A glutamine on a helix of this target, a DUF86 domain-containing protein from Euryarchaeota, sits at the rim of a hydrophobic patch and hydrogen-bonds to the backbone of the starting antibody Fv. Every structure and every change in binding here is a prediction, not a measurement.

Target sequence: MIHTHPIRSEKIRFLLSEIDLSLSIIQDNLPVTDDYDEFINLGLLKDGLYKRLEYILQSIFDICAILNRDLKLGVPMNDDDIIGNLVKSGYLDPEMGELLKDMKGLRNILVHQYGKINDVLVFDVLKTQLNDISAISEHLNRIISTNHS

Starting Fv: VH: EVQLVESGGALVQPGRSLRLSCAASGFTFSSFWMHWVRQAPGKGLEWVSGIHRTGDVTGYADSVKGRFTISRDNAKNSLYLQVNSLRAEDTALYYCVKYLLPVFPRGYKGNEYAYWGQGTLVTVSS VL: DIVMTQFPLSLPVTPGEPASISCRSSQSLGPGDAITFLDWYLQKPGQSPQLLIYLVSRRASGVPDRFSGSGSGTDFTLKISRVEAEDVGVYYCMQFNEDMTFGQGTRLEIK

The two are predicted to dock like this:
């Protein structure tokens, strides 16, 4: 049996580096204080923070789609299939799968309902949950390392 | 262990005021939305007010706007409700409610997501 | 305010049989693939309410898998695949999309 085509690790590493860069940009520009009134009054900076968060979430989803194809996990019909295939194959544990579903939900709010985005929700994510995003990024990097080196 | 202990409920005449308090322990108080929810005798649950973990964002039910004021002191792990101009329809058991509004609820289970105290009774009667 | 309407208000059930409780919001709580803050609570006789289901479909810690939640938009459902005597009480749906609002409650009783 000829082996399947290799993982596009250069593309995935690029997306991982873009996630890490965007996390750094958010951290450098997010007010240190836990002050919602300060956050809501950031003007264009707030829009930039929203866009960086959206880009992070989209990049995570794009990596998962690449892994589905390159690891031959099945033809996903939607985003839930993409996550589900990674969990069923054992590349993601069920807890990480649930976290990715939460991130998909947040991404859909940011992309499709921008004018209805709950600013309080985004503030809480930016102030308190960026470590969950880092944890996903580290997990995805381990999948590449395990399947390449 | 999570604990929410409400106090300050009393029998009072219409038009009077009370201050309800909730002492919280067993969790990081400053990480949670806090709420007051009331239940009139034999009736269902009615949200009264909520306050964001920072204290900067508050909400009130229409039935209490302008009369009730929610506040919190994160240094004292305490939630407060100032209830003014009390009416007969404000008679209820008032619950203190801890509520996490997470996007990423990883690691949170049951009581860490939402937990209710035992309530403090406010009776408004002539 | 978002109004939450439950049906039925009274639900007599034979032990071992399934039960289903509906909750309808007066306006959409978002598309099904977005985060929807829709919870289900059980208040057993003489007790404070306790969380059963959060984020539409996630079971709280210690809640048996016979409880399941589903729905999107304006229509949400709590299902109990096999009712047990300990399930007696009043079930409330709650949304936290803007303000926190509760349904009227559904009293589940053993008949």
């Amino acid at each position: 049996m000829i082996h399947t085509h290799p993982i596009r690790s250069e593309k995935i590493r690029f997306l991982l580096s873009e996630i890490d860069l965007s996390l750094s940009i958010i951290q450098d520009n997010l007010p240190v204080t836990d002050d919602y009134d300060e956050f809501i009054n950031l003007g264009l900076l707030k829009d930039g923070l929203y866009k960086r968060l959206e880009y992070i979430l989209q990049s995570i989803f794009d990596i998962c789609a690449i892994l589905n194809r390159d690891l031959k996990l099945g033809v996903p019909m939607n985003d839930d299939d993409i996550i589900g295939n990674l969990v069923k194959s054992g590349y993601l544990d069920p807890e990480m799968g649930e976290l990715l579903k939460d991130m998909k939900g947040l991404r859909n709010i940011l992309v499709h309902q921008y004018g209805k985005i709950n600013d309080v929700l985004v503030f809480d994510v930016l102030k308190t949950q960026l470590n969950d995003i880092s944890a996903i990024s580290e997990h995805l990097n381990r999948i590449i390392s395990t399947n390449h080196s | 262990e999570v604990q929410l202990v409400e106090s300050g409920g009393a029998l009072v005449q219409p038009g009077r005021s009370l201050r309800l308090s909730c002492a919280a322990s067993g969790f990081t108080f400053s990480s949670f939305w806090m709420h007051w929810v009331r239940q009139a005798p034999g009736k269902g649950l009615e949200w009264v007010s909520g306050i964001h973990r920072t204290g900067d964002v508050t909400g009130y039910a229409d039935s209490v706007k302008g009369r009730f004021t929610i506040s919190r002191d994160n240094a004292k792990n305490s939630l407060y409700l100032q209830v003014n101009s009390l009416r007969a329809e404000d008679t209820a058991l008032y619950y203190c409610v801890k509520y996490l509004l997470p996007v990423f609820p990883r690691g949170y289970k049951g009581n860490e997501y939402a937990y209710w105290g035992q309530g403090t009774l406010v009776t408004v009667s002539s | 305010d978002i109004v939450m309407t439950q049906f039925p208000l009274s639900l007599p059930v034979t032990p071992g049989e399934p039960a289903s409780i509906s909750c309808r919001s007066s306006q959409s709580l978002g598309p099904g693939d977005a985060i929807t803050f829709l919870d289900w609570y059980l208040q057993k006789p003489g007790q404070s309410p306790q969380l059963l289901i959060y984020l539409v479909s996630r079971r709280a810690s210690g809640v048996p898998d016979r409880f399941s939640g589903s729905g999107s938009g304006t229509d949400f459902t709590l299902k109990i695949s096999r009712v047990e005597a300990e399930d007696v009480g009043v079930y409330y749906c709650m949304q936290f999309n803007e303000d926190m609002t509760f349904g009227q409650g559904t009293r589940l009783e053993i008949k």

Numbering runs sequentially along each chain. The glutamine is target Q129, and its partners are heavy-chain V103 and F104 in CDR-H3. CDR-H2 lies near the target's acidic D34 to D37 stretch, and CDR-L1 meets target N108 and L121. Each step is compared with the parent sequence, the best design up to that point.

Variant heavy-chain F104Y -> predicted affinity loss. In the parent sequence, F104 nestles among target L99, M103, L106, V125 and I133, with D102, Q129 and D132 alongside. The variant yields no reliable model of the complex, so one can only infer that this mostly nonpolar pocket takes an added hydroxyl poorly.

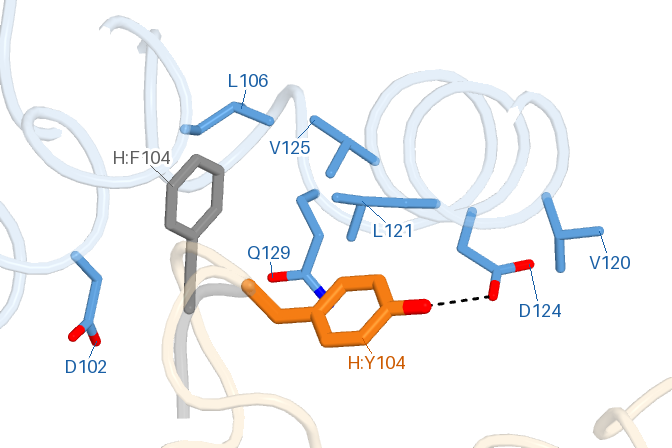
Heavy-chain F104Y near target L106, V125 and Q129, with the old side chain gray, the new one orange and target residues blue. Here and below, any dashes link polar atoms that lie close in one sampled model; a bond that most other predictions lack is treated as absent in the text.

Entry note: the heavy-chain T54A + light-chain G30D variant is predicted to bind far less tightly than the parent sequence. T54 rests against target D34, while G30 only grazes target Q113. One mutation trims a contact, and the other puts a charge in place of a flexible glycine. With no dependable pose, the cause stays open.

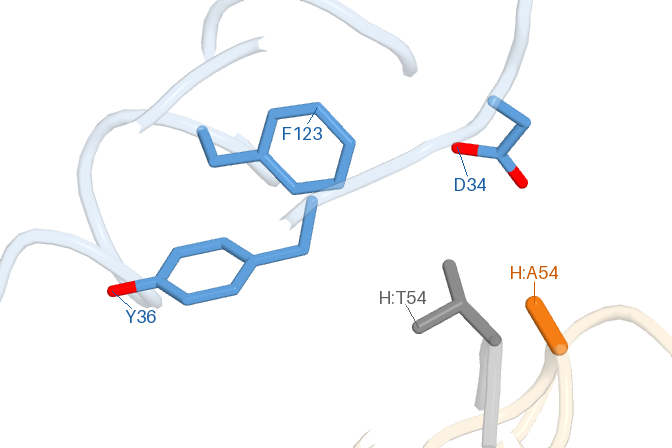
Heavy-chain T54A, laid onto the earlier pose, with target D34, Y36 and F123.

The predicted verdict on heavy-chain R53L + light-chain F37S is sharply reduced binding. R53 forms salt bridges with target D34 and D124, which leucine cannot do. F37 covers target L121, and serine offers little nonpolar surface in its place. Either loss could matter, and the variant cannot be placed reliably.

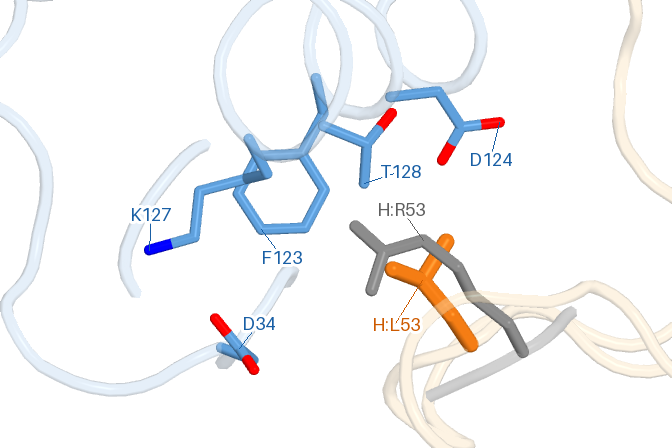
Heavy-chain R53L with target D34, F123 and D124.

Light-chain F37E on the target: a large predicted impairment. Again no trustworthy pose emerges, but this time the CDR-L1 mutation stands alone. A carboxylate is presumably a poor partner for the hydrocarbon side chain of target L121.

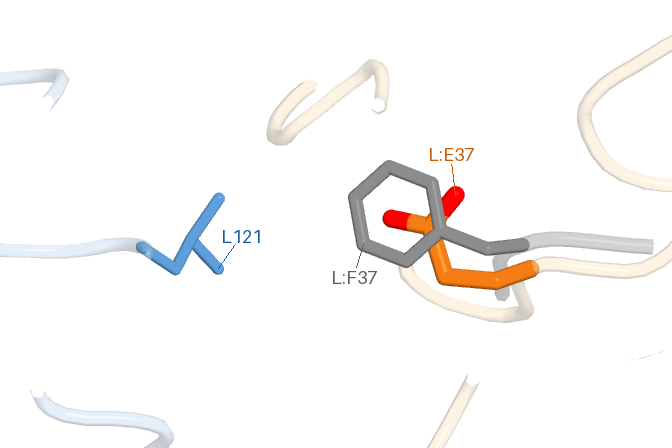
Light-chain F37E, laid onto the earlier pose, with target L121.

Variant heavy-chain D56S + P105M -> large predicted affinity gain. D56 hydrogen-bonds to the backbone of target Y36, but holds a negative charge close to target D35 and D37. Serine is neutral and only brushes Y36 and D37. M105 keeps proline's contact with target D102 and adds a backbone hydrogen bond to it, plausibly through the amide NH that proline lacks.

Elsewhere, heavy-chain R106 reaches target L99, light-chain R58 pairs with target E98, and light-chain E98 meets target K116. Relieved repulsion and the new bond may both contribute. Both mutations enter the parent sequence.

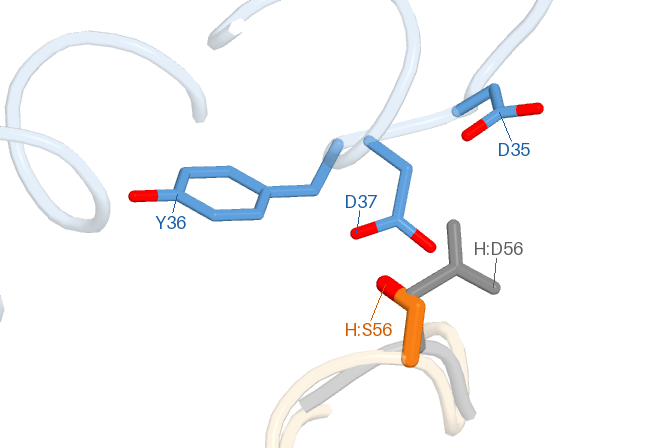
Heavy-chain D56S with target D35, Y36 and D37.

Entry note: the heavy-chain F104H variant is expected to bind far less tightly than the parent sequence. Histidine is smaller and more polar than phenylalanine, and probably a poor match for target L99, M103, L106 and I133. There is no reliable pose to confirm this.

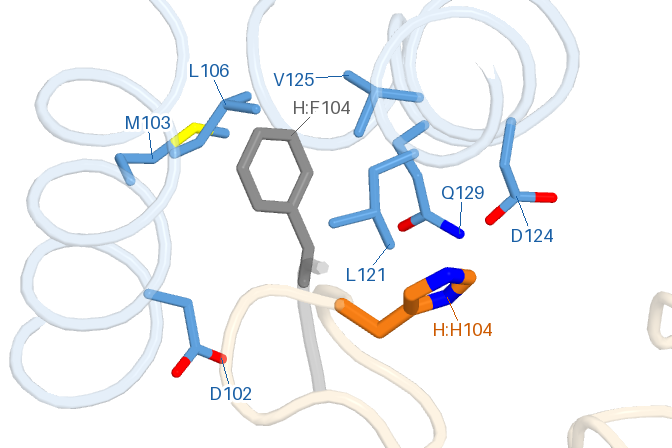
Heavy-chain F104H with target M103, L106, V125 and Q129.

The predicted verdict on heavy-chain G107S + light-chain E98D is improved binding. Position 107 stays peripheral, trading a faint contact with target E95 for one with D132. In CDR-L3, E98 simply leans on target K116, whereas the shorter aspartate hydrogen-bonds to its backbone.

Heavy-chain W33 and M105 lose their packing against target V120 and D102 respectively, and light-chain R58 loses its salt bridge to target E98. The new hydrogen bond is a possible source of the gain, though neither mutation is tested alone. Both are carried forward.

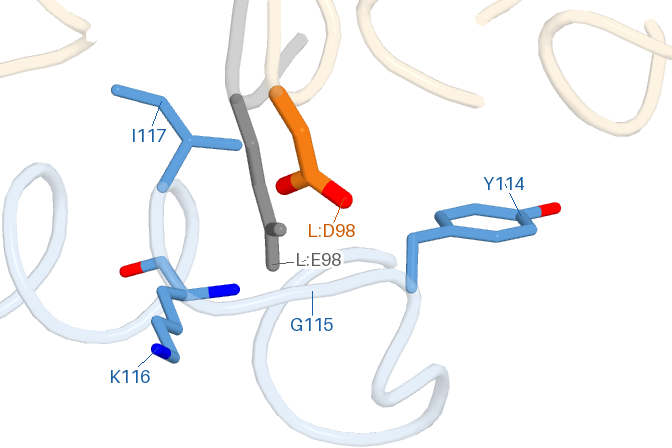
Light-chain E98D with target G115, K116 and I117.

Heavy-chain V103N on the target: a large predicted impairment. Valine fits against target L106, L121 and V125. Asparagine leaves all of them and keeps only Q129, to which it hydrogen-bonds. Its heavy-chain neighbor F104 also comes away from target L99, D102 and M103, while W33 and M105 pick up contacts. A polar side chain here seems to unseat the loop tip.

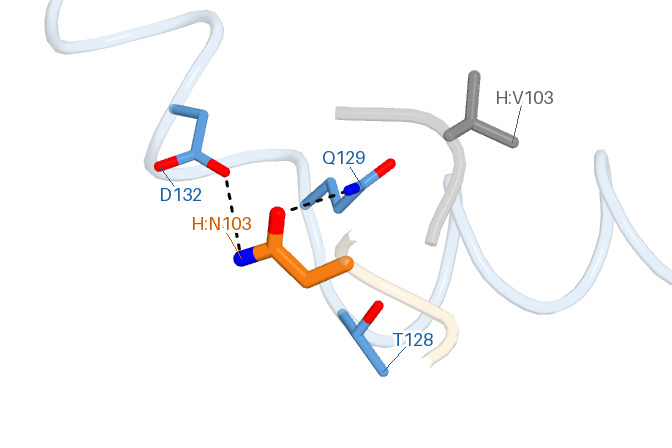
Heavy-chain V103N, with the old binder laid onto the new pose, near target T128, Q129 and D132.

Variant light-chain D33R -> predicted affinity parity. Aspartate hydrogen-bonds to target N108 through both side chain and backbone. Arginine merely lies against N108, while light-chain D98 gains a bond to the backbone of target I117. Tolerance of a charge reversal suggests that the N108 bonds are dispensable or offset. The parent sequence keeps D33.

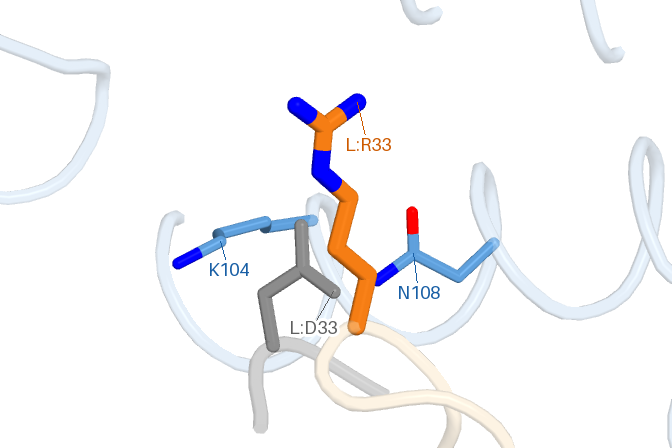
Light-chain D33R with target K104 and N108.

Entry note: the heavy-chain S56R + R106Y variant is predicted to bind less tightly than the parent sequence. R56 forms salt bridges with target D35 and D37, and heavy-chain K109 reaches target E95. Y106 retains arginine's contacts with target E95 and L99, but touches D132 without the salt bridge. That lost pairing may outweigh the new ones, or arginine may be costly at 56 despite its complementary charge.

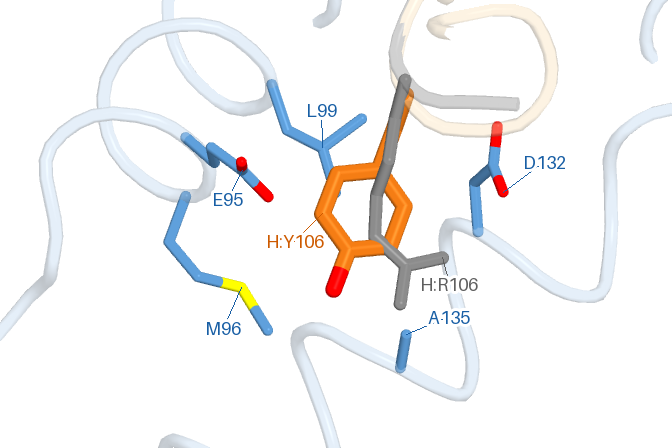
Heavy-chain R106Y with target E95, L99 and D132.

The predicted verdict on light-chain D98Y is essentially unchanged binding. Tyrosine gives up the bond to the target K116 backbone and settles against Y114 and G115. Light-chain N97 now bonds to the backbone of target Y114 and K116, and light-chain F37 reaches target I117. One way of holding this stretch apparently replaces another, and D98 stays.

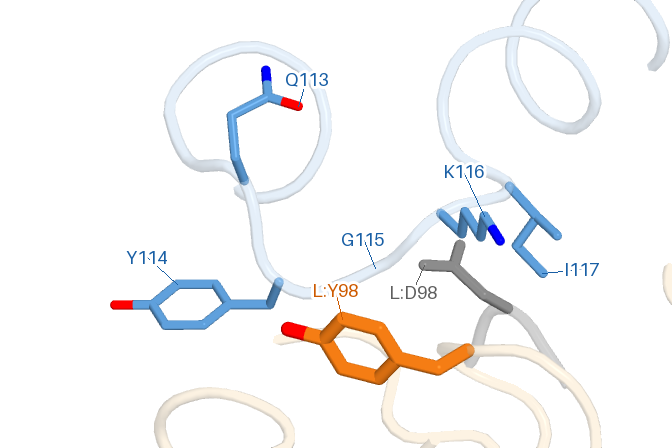
Light-chain D98Y with target Y114, G115 and K116.

Heavy-chain M105T + R106G on the target: a predicted impairment. Threonine preserves the backbone hydrogen bond to target D102, and glycine adds another. Gone, however, are arginine's contacts with target E95 and L99 and its salt bridge to D132. Heavy-chain W33 also shifts from target I117 to V120. Both replacements of R106 point to a useful arginine, although each comes with a second mutation.

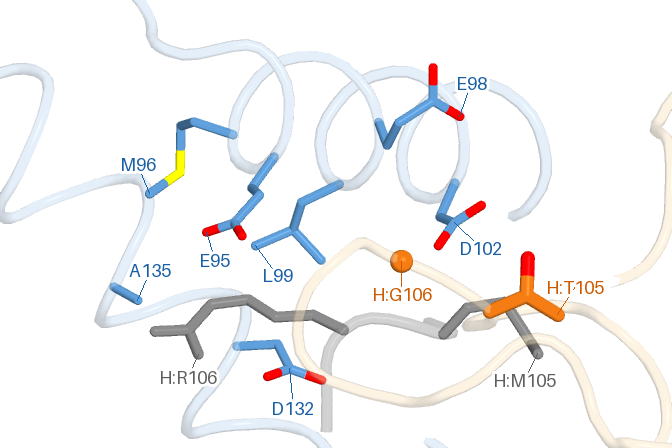
Heavy-chain M105T + R106G with target E95, L99, D102 and D132.

Variant heavy-chain P102V -> predicted affinity gain. Proline only skims target Q129, and valine skims both Q129 and L121. Such light contacts do not explain the result. Removing proline's backbone constraint may help the adjacent V103 and F104 settle. V102 joins the parent sequence.

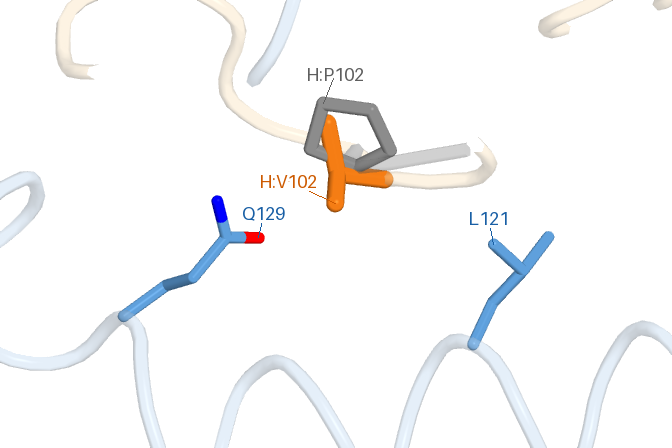
Heavy-chain P102V with target L121 and Q129.

Entry note: the heavy-chain T58W + V103Q variant is modelled to bind far less tightly than the parent sequence. T58 hardly reaches target K116, whereas tryptophan lies across K116, I117 and V120 and adds a backbone hydrogen bond to K116. Meanwhile, heavy-chain H52 loses its packing on target D124, and heavy-chain V57 leaves target Y36 and V120.

Q103, like asparagine before it, abandons target L106, L121 and V125 and touches only Q129. That repeated pattern makes V103Q a likely cause, though the bulky tryptophan may share the blame.

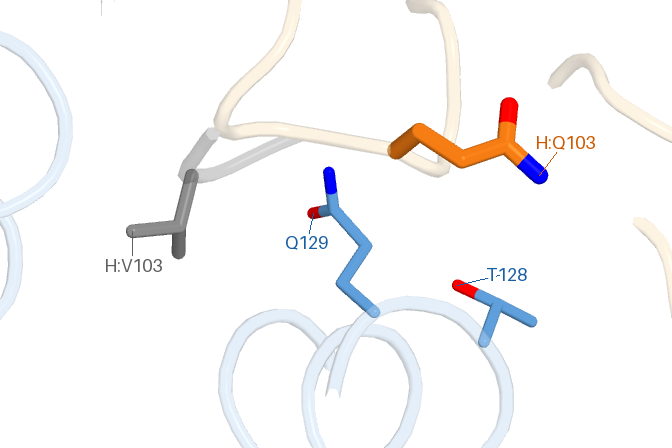
Heavy-chain V103Q, with the old binder laid onto the new pose, near target T128 and Q129.

The predicted verdict on heavy-chain S56D + F104H is sharply reduced binding. D56 bonds to the backbone of target Y36 and D37 but restores the like-charge approach to D35 and D37. H104 hydrogen-bonds to target D102 and keeps L99 and the backbone bond to Q129, yet loses M103, L106, V125, D132 and I133.

Light-chain A34 gains target N108, and light-chain D98 loses its bond to target K116. Since F104H alone is already strongly unfavorable, the vacated pocket could account for the result.

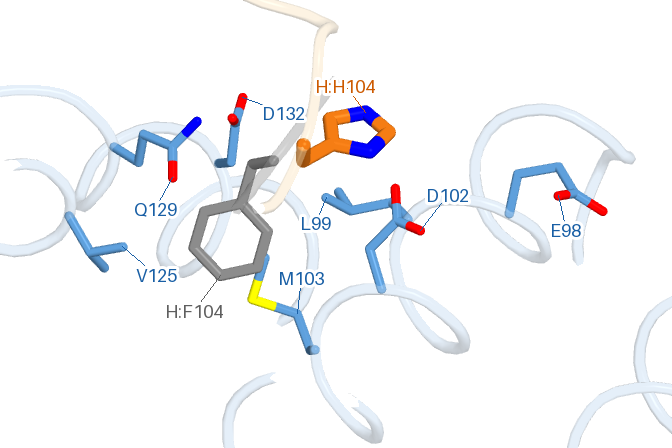
Heavy-chain F104H with target L99, D102, M103 and Q129.

Heavy-chain T54Y + F104W on the target: a large predicted impairment. Y54 keeps target D34 and adds F123. W104 retains all of phenylalanine's partners and hydrogen-bonds to target D132, which heavy-chain R106 and S107 also engage more closely. However, heavy-chain R53 loses its salt bridge to target D34, and heavy-chain M105 its backbone bond to target D102. The contacts do not readily explain so large a drop, and either larger ring may strain its surroundings.

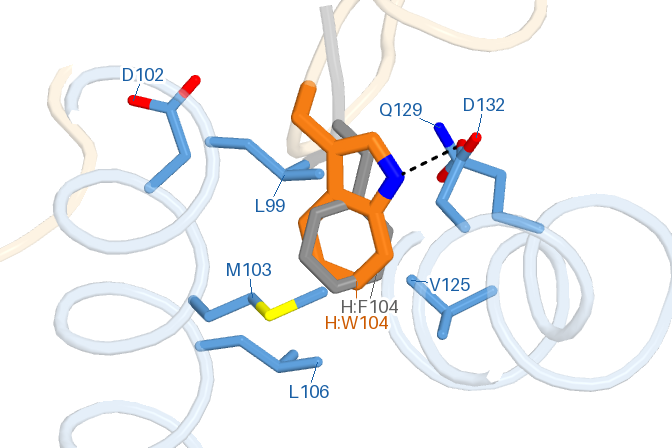
Heavy-chain F104W with target L99, M103, L106, Q129 and D132.

Variant light-chain F37L -> predicted affinity parity. Leucine contacts target I117 instead of L121, and light-chain D98 loses its bond to the target K116 backbone. Set beside the glutamate and serine variants, this suggests that the position needs a nonpolar side chain but not necessarily a ring. The parent sequence keeps F37.

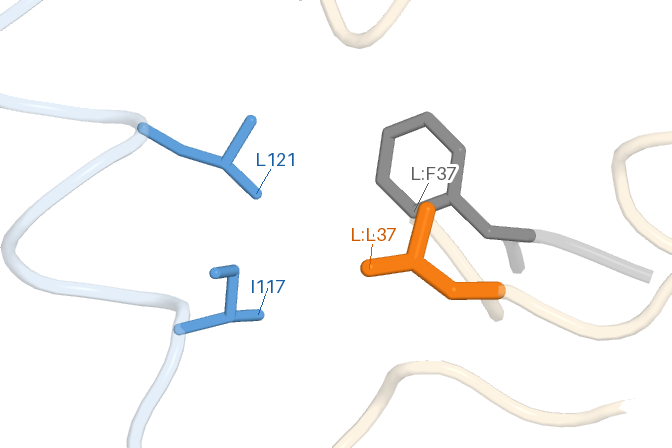
Light-chain F37L with target I117 and L121.

The best design carries heavy-chain D56S + P102V + P105M + G107S and light-chain E98D. It is predicted to bind far better than the starting Fv, with a confidently modelled interface.

Final Fv: VH: EVQLVESGGALVQPGRSLRLSCAASGFTFSSFWMHWVRQAPGKGLEWVSGIHRTGSVTGYADSVKGRFTISRDNAKNSLYLQVNSLRAEDTALYYCVKYLLVVFMRSYKGNEYAYWGQGTLVTVSS VL: DIVMTQFPLSLPVTPGEPASISCRSSQSLGPGDAITFLDWYLQKPGQSPQLLIYLVSRRASGVPDRFSGSGSGTDFTLKISRVEAEDVGVYYCMQFNDDMTFGQGTRLEIK

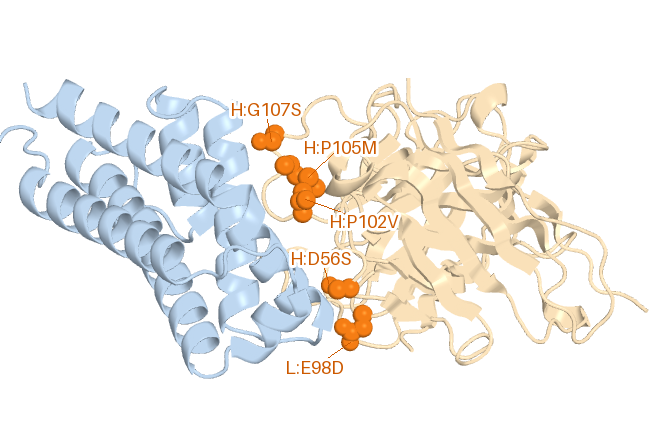
The whole final complex, with the target pale blue, the binder pale orange and side chains that differ from the start as orange spheres.

Above all, the predictions favor a hydrophobic CDR-H3 tip whose backbone bonds to target Q129. That means valine at heavy-chain 103 against target L106, L121 and V125, and phenylalanine at 104 in the pocket lined by target L99, M103, L106, V125 and I133. On either side, they favor replacing proline, with valine at heavy-chain 102 and a backbone able to bond to target D102 at 105. Light-chain 37 does best with a nonpolar residue near target L121 or I117.

Around this core, on evidence from paired mutations, the predictions favor arginine at heavy-chain 53 for target D34 and D124, arginine at heavy-chain 106 for target D132, and a small neutral residue at heavy-chain 56. Light-chain 33 and 98 are more forgiving. They disfavor polar side chains at heavy-chain 103, more polar or larger rings at heavy-chain 104, an acid at light-chain 37 and probably one beside target D35 and D37. Extra contacts at the rim do not appear to make up for a disturbed hydrophobic center.